The target was dynein light chain from Perkinsus.

Target sequence: MAAKDIPTDLKKQMQRSLVKHTDMVGDSGGEVVDLIVGAIDKHSTPDGVNMEAAARLIKDSLDKQYGITWHCVLGKGFSFDISAQNGSLMYCYYQGDIAILVFKC

Starting binder: GPALEFTAKDKDGKTEEITEDEFREILRDKGYPPKLIESLLEAAREGIELVLAISPPPEKPGKSKYAKYYELRLSPKPSRRSRQ

Backbone model:
């Protein structure tokens, strides 16, 4: 029985989002997923997610925490190959509903 | 397929309608790979609304007429032609 596989809190965060593709190295991938989930949660209401506000918060937070310049694309359910990007890129889903692509120029 | 609507918003919240060619040019100037740009357009044609938070380009005099934009939005226009 492996006691150090995944902390319970991280496992819960992974269930709230699904990383489809990333070229981030080290521990930053998990930190970025947490940032994305938190920003979308903050702009979620019973009527849905304010996609524009969430995208702006994600981008601004990444710029602040990891340096400029970041871009953020949100959409419901888009999927595509992202093999052309190098460096700091994350493509994930929020609760199976919203697709998020972030990357640094 | 459905017509697409493209808008660009500056840092003051002012929104302008732009063309598909301008949308491609803005994203190319921002460093988006061409394959990604085409994938985003295809997603919109499939009915998906996309919101893009973008940075301004590097501050250099006279380099880009798109430097003011902070956000792009891409969506299909609804089919609204009613036969009477």
């Amino acid at each position: 029985m492996a006691a150090k596989d995944i902390p319970t809190d991280l496992k819960k965060q992974m269930q709230r989002s699904l990383v489809k593709h990333t070229d981030m190295v080290g521990d930053s991938g998990g930190e970025v997923v947490d940032l994305i989930v938190g920003a979308i949660d903050k702009h979620s209401t019973p009527d849905g997610v304010n996609m524009e506000a969430a995208a702006r918060l994600i981008k601004d937070s990444l710029d602040k925490q990891y340096g400029i310049t970041w871009h953020c694309v949100l959409g419901k359910g888009f999927s595509f190959d992202i093999s052309a990007q190098n460096g700091s890129l994350m493509y994930c889903y929020y609760q199976g509903d919203i697709a998020i692509l972030v990357f640094k120029c | 397929g459905p017509a697409l609507e493209f808008t660009a918003k500056d840092k003051d919240g002012k929104t302008e309608e732009i063309t598909e060619d301008e949308f491609r040019e803005i994203l190319r100037d921002k460093g988006y790979p061409p394959k990604l740009i085409e994938s985003l357009l295809e997603a919109a044609r499939e009915g998906i609304e996309l919101v893009l938070a973008i940075s301004p380009p590097p501050e250099k005099p006279g380099k880009s007429k798109y430097a003011k934009y902070y956000e792009l939005r891409l969506s299909p226009k609804p089919s609204r032609r009613s036969r009477q």

All structures and binding outcomes here are computer predictions, and none was measured.

## Variant 1

Changing binder Leu36 to Asp and Ser55 to Asn was predicted to hurt binding badly. Leu36, in the second helix, had nestled against the target's Phe80, Leu101 and Phe103, while loop residue Ser55 only grazed the target. No reliable bound structure emerged. I suspect the cost of burying a carboxylate in that greasy patch, although the two swaps were not separated.

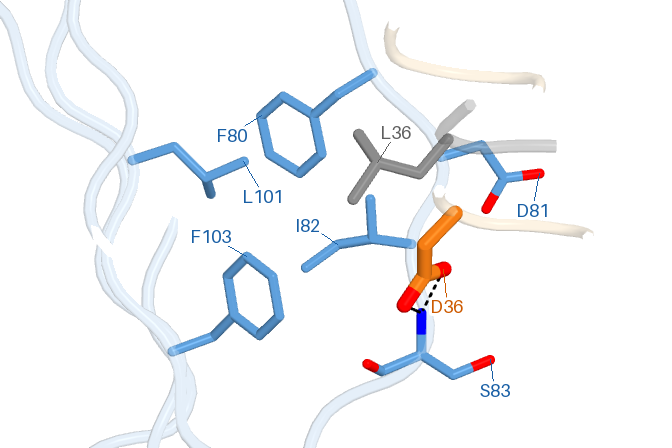
Binder Leu36 to Asp, with the old side chain gray, the new one orange and target residues, including Phe80, Leu101 and Phe103, blue. Only one of the repeated predictions is pictured each time, with dashes for its possible hydrogen bonds; the text counts only contacts that most of the models share.

## Variant 2

The way I see it, binder Tyr32 to Trp was a predicted gain for binding. Both rings reached from a loop to the target's His71, Val73 and Phe103, but Trp added a hydrogen bond to His71. That bond and the broader ring plausibly outweighed a lost contact between binder Ile48 and target Gly75. This became the baseline.

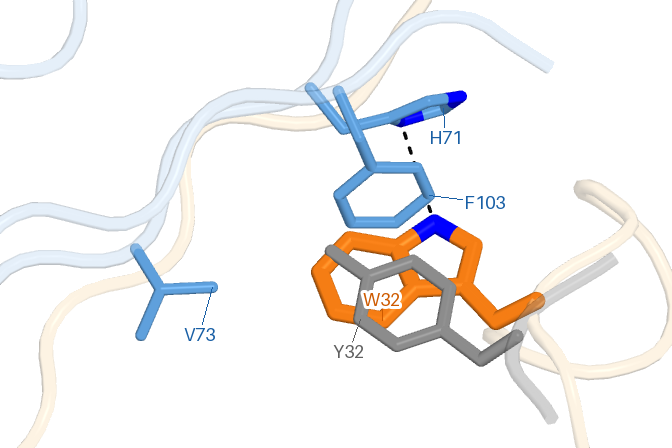
Binder Tyr32 to Trp beside target His71, Val73 and Phe103.

## Variant 3

Swapping binder Leu36 to Phe and Leu50 to Tyr probably left binding about as tight, going by the model. Phe36 kept target Phe103 but traded Phe80 and Leu101 for Ala84 and Leu89. In the third strand, Tyr50 met target Val73 and Gly75 instead of Phe78, and elsewhere binder Ala43 picked up target Phe80. The hydrophobic contacts seemed to reshuffle without net benefit, and neither swap was kept.

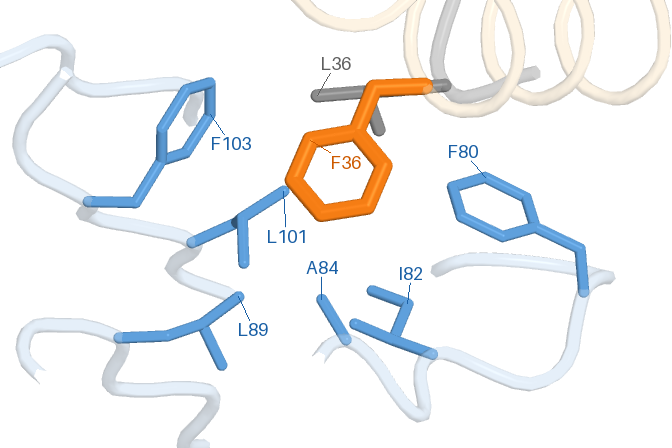
Binder Leu36 to Phe among target Phe80, Ala84, Leu89, Leu101 and Phe103.

## Variant 4

The combined change of binder Ile48 to Tyr and Ser55 to Asn hurt predicted binding. In its loop, Tyr48 retained target Phe78 and added contact with Gly77, including a hydrogen bond to its backbone. Asn55 preserved the baseline serine's hydrogen bond to target Lys59 and also reached Thr69. These contacts did not explain the loss, and both swaps were dropped.

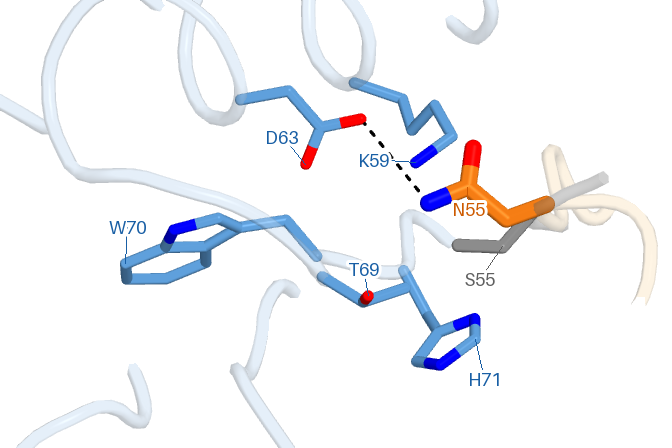
Binder Ser55 to Asn near target Lys59, Thr69, Trp70 and His71.

## Variant 5

As I read it, binder Trp32 to Tyr with Val51 to Thr was a large loss for predicted binding. The model found no convincing pose. Val51, in the third strand, had touched target Met51 and Glu52 and paired backbones with Leu74. Since Tyr32 merely restored the starting residue, Thr51 was the likelier cause. Threonine has nearly valine's shape, but its hydroxyl may have lacked a partner there.

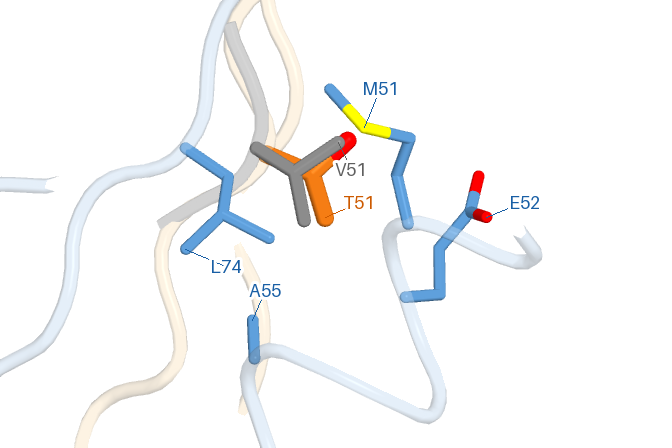
Binder Val51 to Thr, overlaid on the earlier design's pose, with target Met51, Glu52, Ala55 and Leu74.

## Variant 6

By the prediction, binder Trp32 to Val with Ala53 to Glu probably left binding far weaker. No dependable complex was modelled. Valine could offer neither the ring nor the hydrogen bond of Trp32. Ala53 had sat against target Ala55 and Lys59, its backbone bonded to that of Cys72, so glutamate may have lacked room. Either swap could have been responsible.

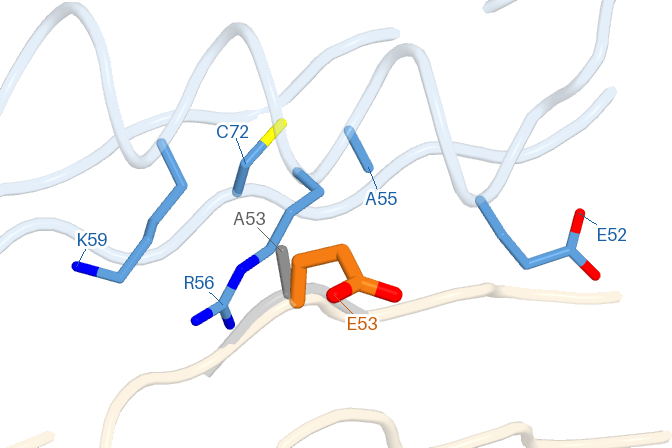
Binder Ala53 to Glu near target Ala55, Arg56, Lys59 and Cys72.

## Variant 7

The binder's Ser55 to Trp change hurt computed binding severely. The serine's side-chain hydrogen bond to target Lys59 gave way to one from the backbone, with Trp lying against the lysine. New contacts from binder Ile48, Leu50 and Arg73 did not compensate. My inference is that this loop site suited a small polar group better than a bulky ring.

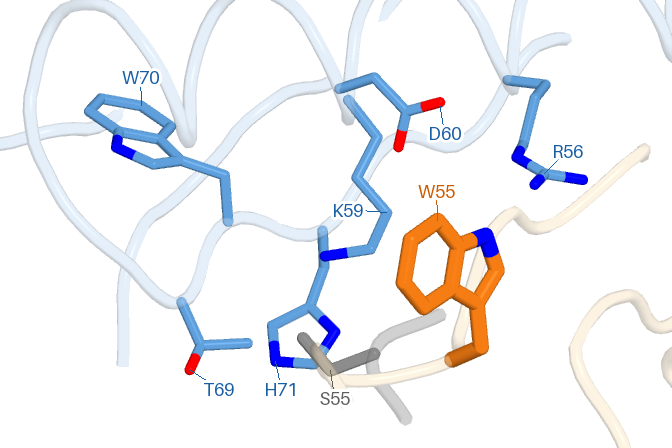
Binder Ser55 to Trp with target Lys59, Thr69, Trp70 and His71.

## Variant 8

To my eye, binder Tyr70 to Asp was a non-event for predicted binding. Neither residue at this fourth-strand position held a consistent contact with the target, which may explain why such different chemistry mattered so little. The baseline kept Tyr70.

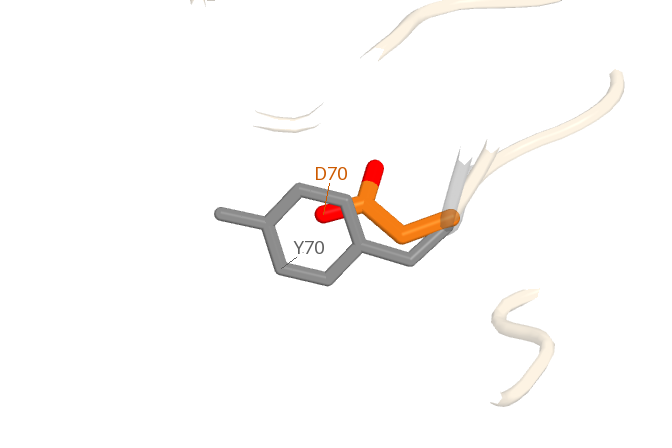
Binder Tyr70 to Asp, with no target residue close enough to draw.

## Variant 9

Swapping binder Leu52 to Ala probably left the modelled grip about as tight. Leucine had leaned on target Val73 from the third strand, whereas alanine only brushed Cys72 and Val73. Binder Val51 also lost touch with target Met51. Those contacts were apparently dispensable, but the swap was not carried forward.

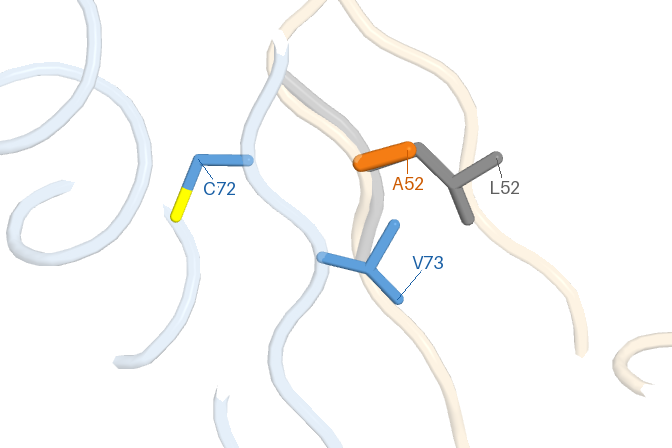
Binder Leu52 to Ala beside target Cys72 and Val73.

## Variant 10

Changing binder Trp32 to Glu was predicted to hurt binding greatly. The ring that had covered target His71, Val73 and Phe103 was gone, and the binder could not be placed with any certainty. A charged group would presumably pay heavily for shedding water against that largely nonpolar surface.

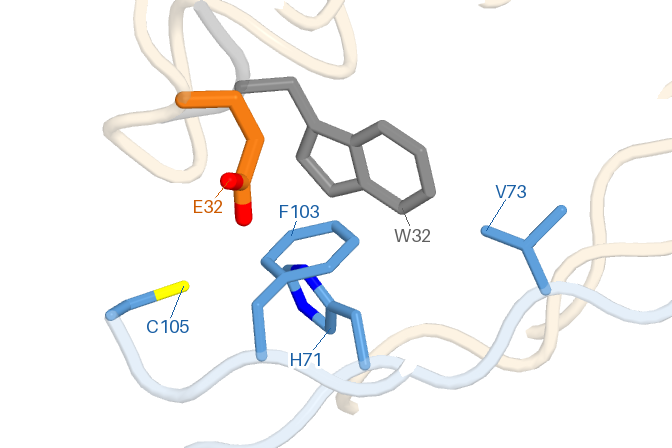
Binder Trp32 to Glu with target His71, Val73, Phe103 and Cys105.

## Variant 11

The way I see it, binder Tyr70 to Asp with Pro76 to Ala was a gain for predicted binding. This time Asp70 rested against target Arg56, forming a salt bridge and a hydrogen bond from its own backbone. Binder Arg73 also gained contact with target Glu52. Position 76 had no lasting target contact before or after.

Asp70 alone had been neutral, so removing the proline apparently mattered, perhaps by letting the fourth strand, which carries both positions, settle differently. Ala76 was never tried alone. Both swaps entered the baseline.

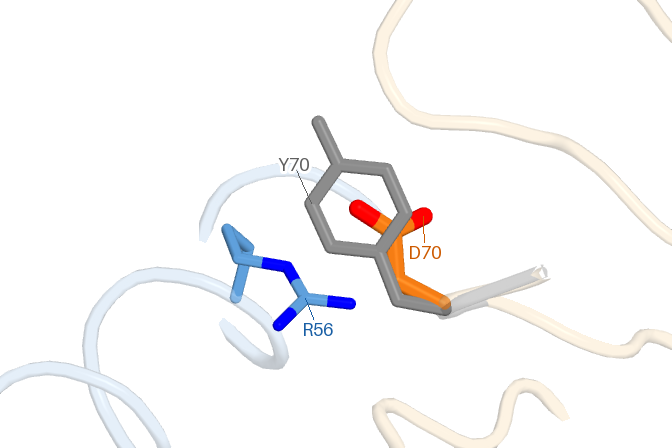
Binder Tyr70 to Asp beside target Arg56.

## Variant 12

Swapping binder Ala43 to Trp probably left binding weaker, according to the model. From the second helix, alanine had scarcely reached target Phe78, while Trp pressed on Phe78, Phe80 and Ile82. The large ring may have crowded the helix against the target, though the contacts alone did not account for the loss.

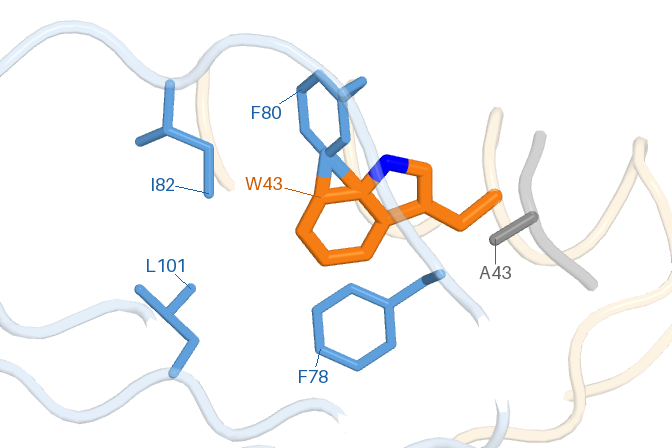
Binder Ala43 to Trp among target Phe78, Phe80, Ile82 and Leu101.

## Variant 13

Changing binder Trp32 to Phe and Glu71 to Met was neutral for predicted binding. Phe32 still covered target His71, Val73 and Phe103, without the hydrogen bond. Met71, in the fourth strand, removed a negative charge near target Glu52 and touched both Glu52 and Arg56.

Elsewhere, binder Lys9 gained a salt bridge to target Glu52, the backbone of binder Lys30 bonded to target His71, and binder Leu40 lost target Val73. Gains and losses may have cancelled, and the baseline stood.

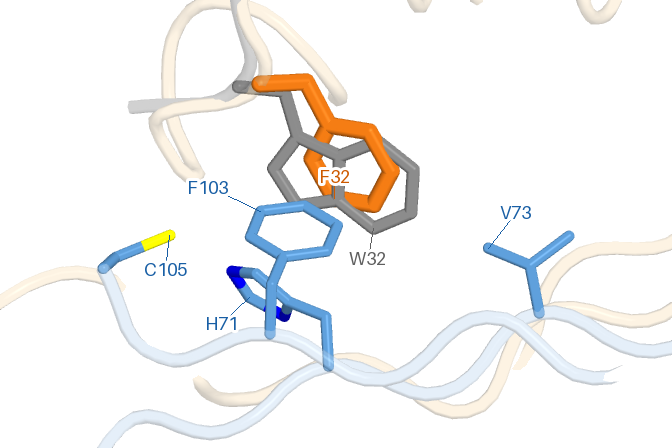
Binder Trp32 to Phe beside target His71, Val73 and Phe103.

## Variant 14

In my reading, binder Ala53 to Gln was a large predicted loss for binding. Both residues touched target Ala55, Arg56 and Lys59 and kept the backbone bond to Cys72, so the contacts offered no explanation. I suspect a long polar side chain fitted poorly between the binder's strand and the target's helix, which would also agree with the earlier Glu53 variant.

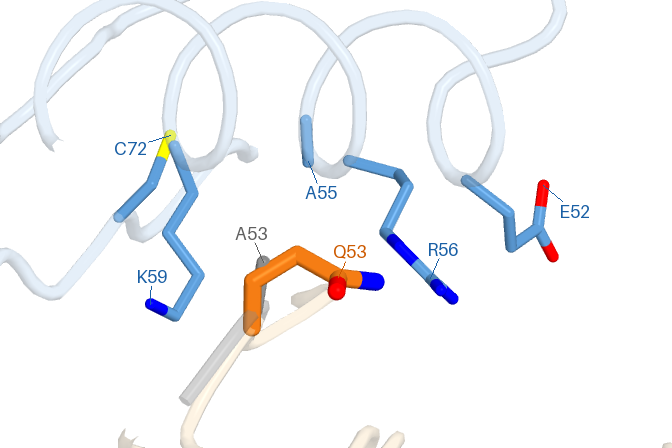
Binder Ala53 to Gln near target Ala55, Arg56, Lys59 and Cys72.

## Variant 15

Binder Trp32 to Phe with Ala43 to Leu probably left the modelled complex much less tightly bound. Leu43 extended to target Phe78 and Phe80, and the backbone of binder Lys30 bonded to target His71. However, Phe32 lacked the tryptophan's hydrogen bond, and both it and binder Leu40 lost target Val73. Given the Trp43 result, extra bulk at 43 was my main suspect, though neither swap was isolated.

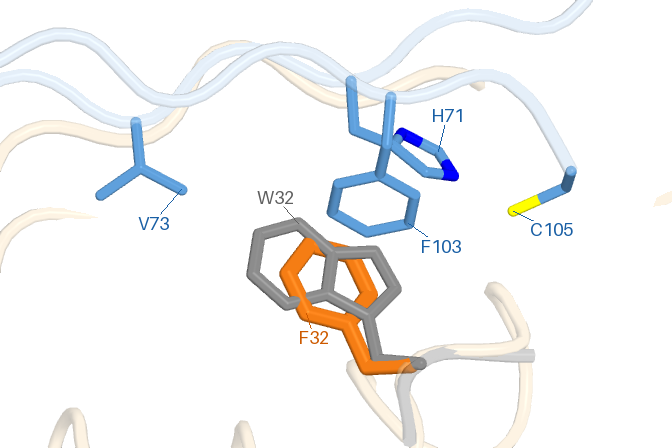
Binder Trp32 to Phe with target His71, Val73, Phe103 and Cys105.

## Variant 16

The binder's Lys30 to Arg change was predicted to help binding. Both side chains lay against target His71 from the first helix, so no new contact accounted for the gain. Arginine's flat guanidinium group might sit better on a histidine ring. Arg30 joined the baseline.

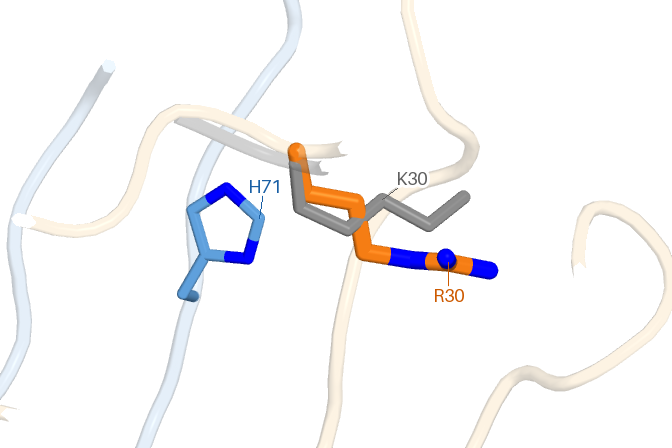
Binder Lys30 to Arg beside target His71.

## Variant 17

As I see it, binder Trp32 to Met was a loss for computed binding. Methionine kept target Phe103 but gave up Val73 and His71, hydrogen bond included. Being hydrophobic was apparently not enough, since the flexible chain did not span the patch as the ring had.

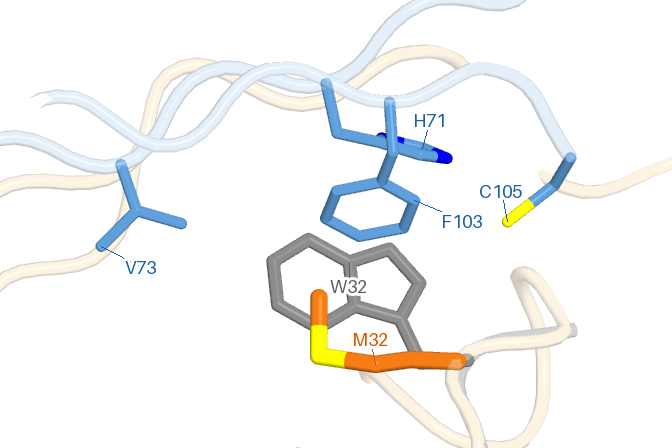
Binder Trp32 to Met near target His71, Val73 and Phe103.

## Variant 18

Swapping binder Asp70 to Thr probably left predicted binding just as tight. Threonine lost all of the aspartate's interactions with target Arg56. Binder Ala53 also lost that arginine, and binder Leu36 lost target Ile82. This suggested that the salt bridge was worth little, as is common where water competes for the charges. Asp70 stayed.

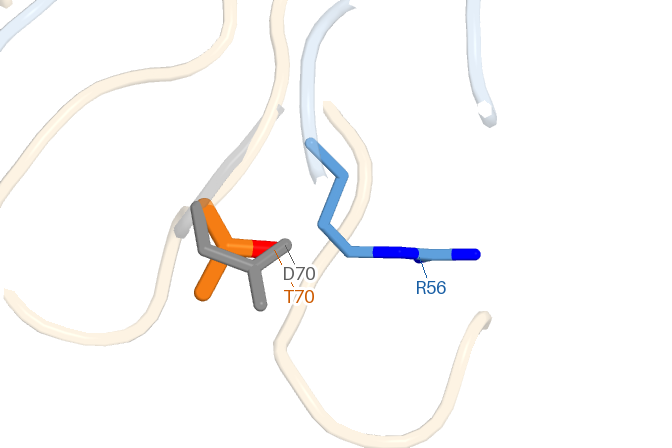
Binder Asp70 to Thr beside target Arg56.

## Variant 19

Changing binder Trp32 to Thr hurt modelled binding. Of the tryptophan's three target partners, only Phe103 remained. Binder Ile54 picked up target His71, while binder Leu36 lost target Ile82. Threonine was presumably too short to stand in for the ring, and Trp32 was retained.

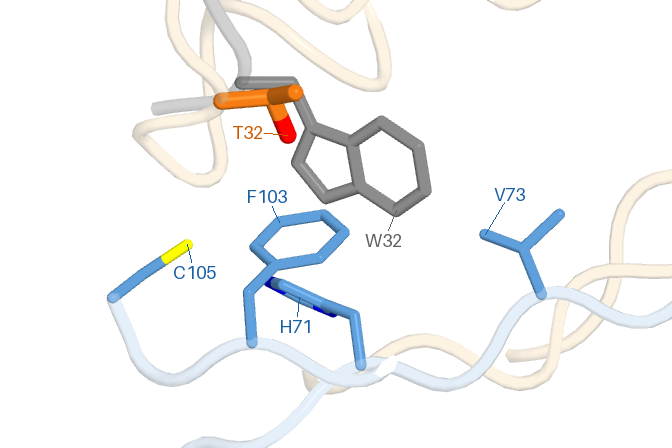
Binder Trp32 to Thr near target His71, Val73 and Phe103.

## What the predictions favored

The best design was variant 16, carrying Lys30 to Arg, Tyr32 to Trp, Tyr70 to Asp and Pro76 to Ala. Its interface was modelled with confidence, and its predicted binding was far better than the starting binder's.

Final binder: GPALEFTAKDKDGKTEEITEDEFREILRDRGWPPKLIESLLEAAREGIELVLAISPPPEKPGKSKYAKYDELRLSAKPSRRSRQ

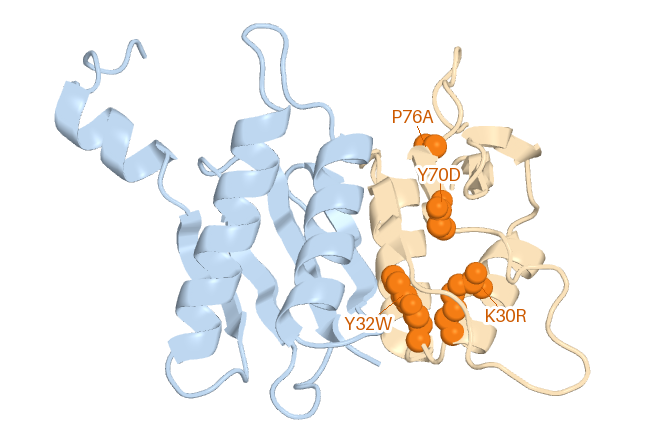
The whole final complex, with the target pale blue, the binder pale orange and side chains that differ from the start as orange spheres.

The predictions favored a binder strand paired with the target's strand edge, with Val51 and Ala53 bonding to the backbones of target Leu74 and Cys72. Position 51 appeared to need a nonpolar side chain and 53 a very small one, while 52 tolerated trimming.

They also favored an aromatic ring at binder position 32 over target His71, Val73 and Phe103, preferably Trp with its hydrogen bond, and Arg at 30 alongside. Binder Leu36, Leu40, Ile48 and Leu50 covered the hydrophobic surface around target Phe78 and Phe80, though none was tested alone. At the polar margin, binder Ser55 suited target Lys59, whereas the salt bridge from binder Asp70 to target Arg56 looked optional. Ala in place of Pro76 helped alongside Asp70 without steadily touching the target.

On these predictions, I would avoid acidic residues at binder position 32 and probably 36, nonaromatic residues at 32, a polar group at 51, and extra bulk at 43, 53 or 55, even where it appears to add contacts.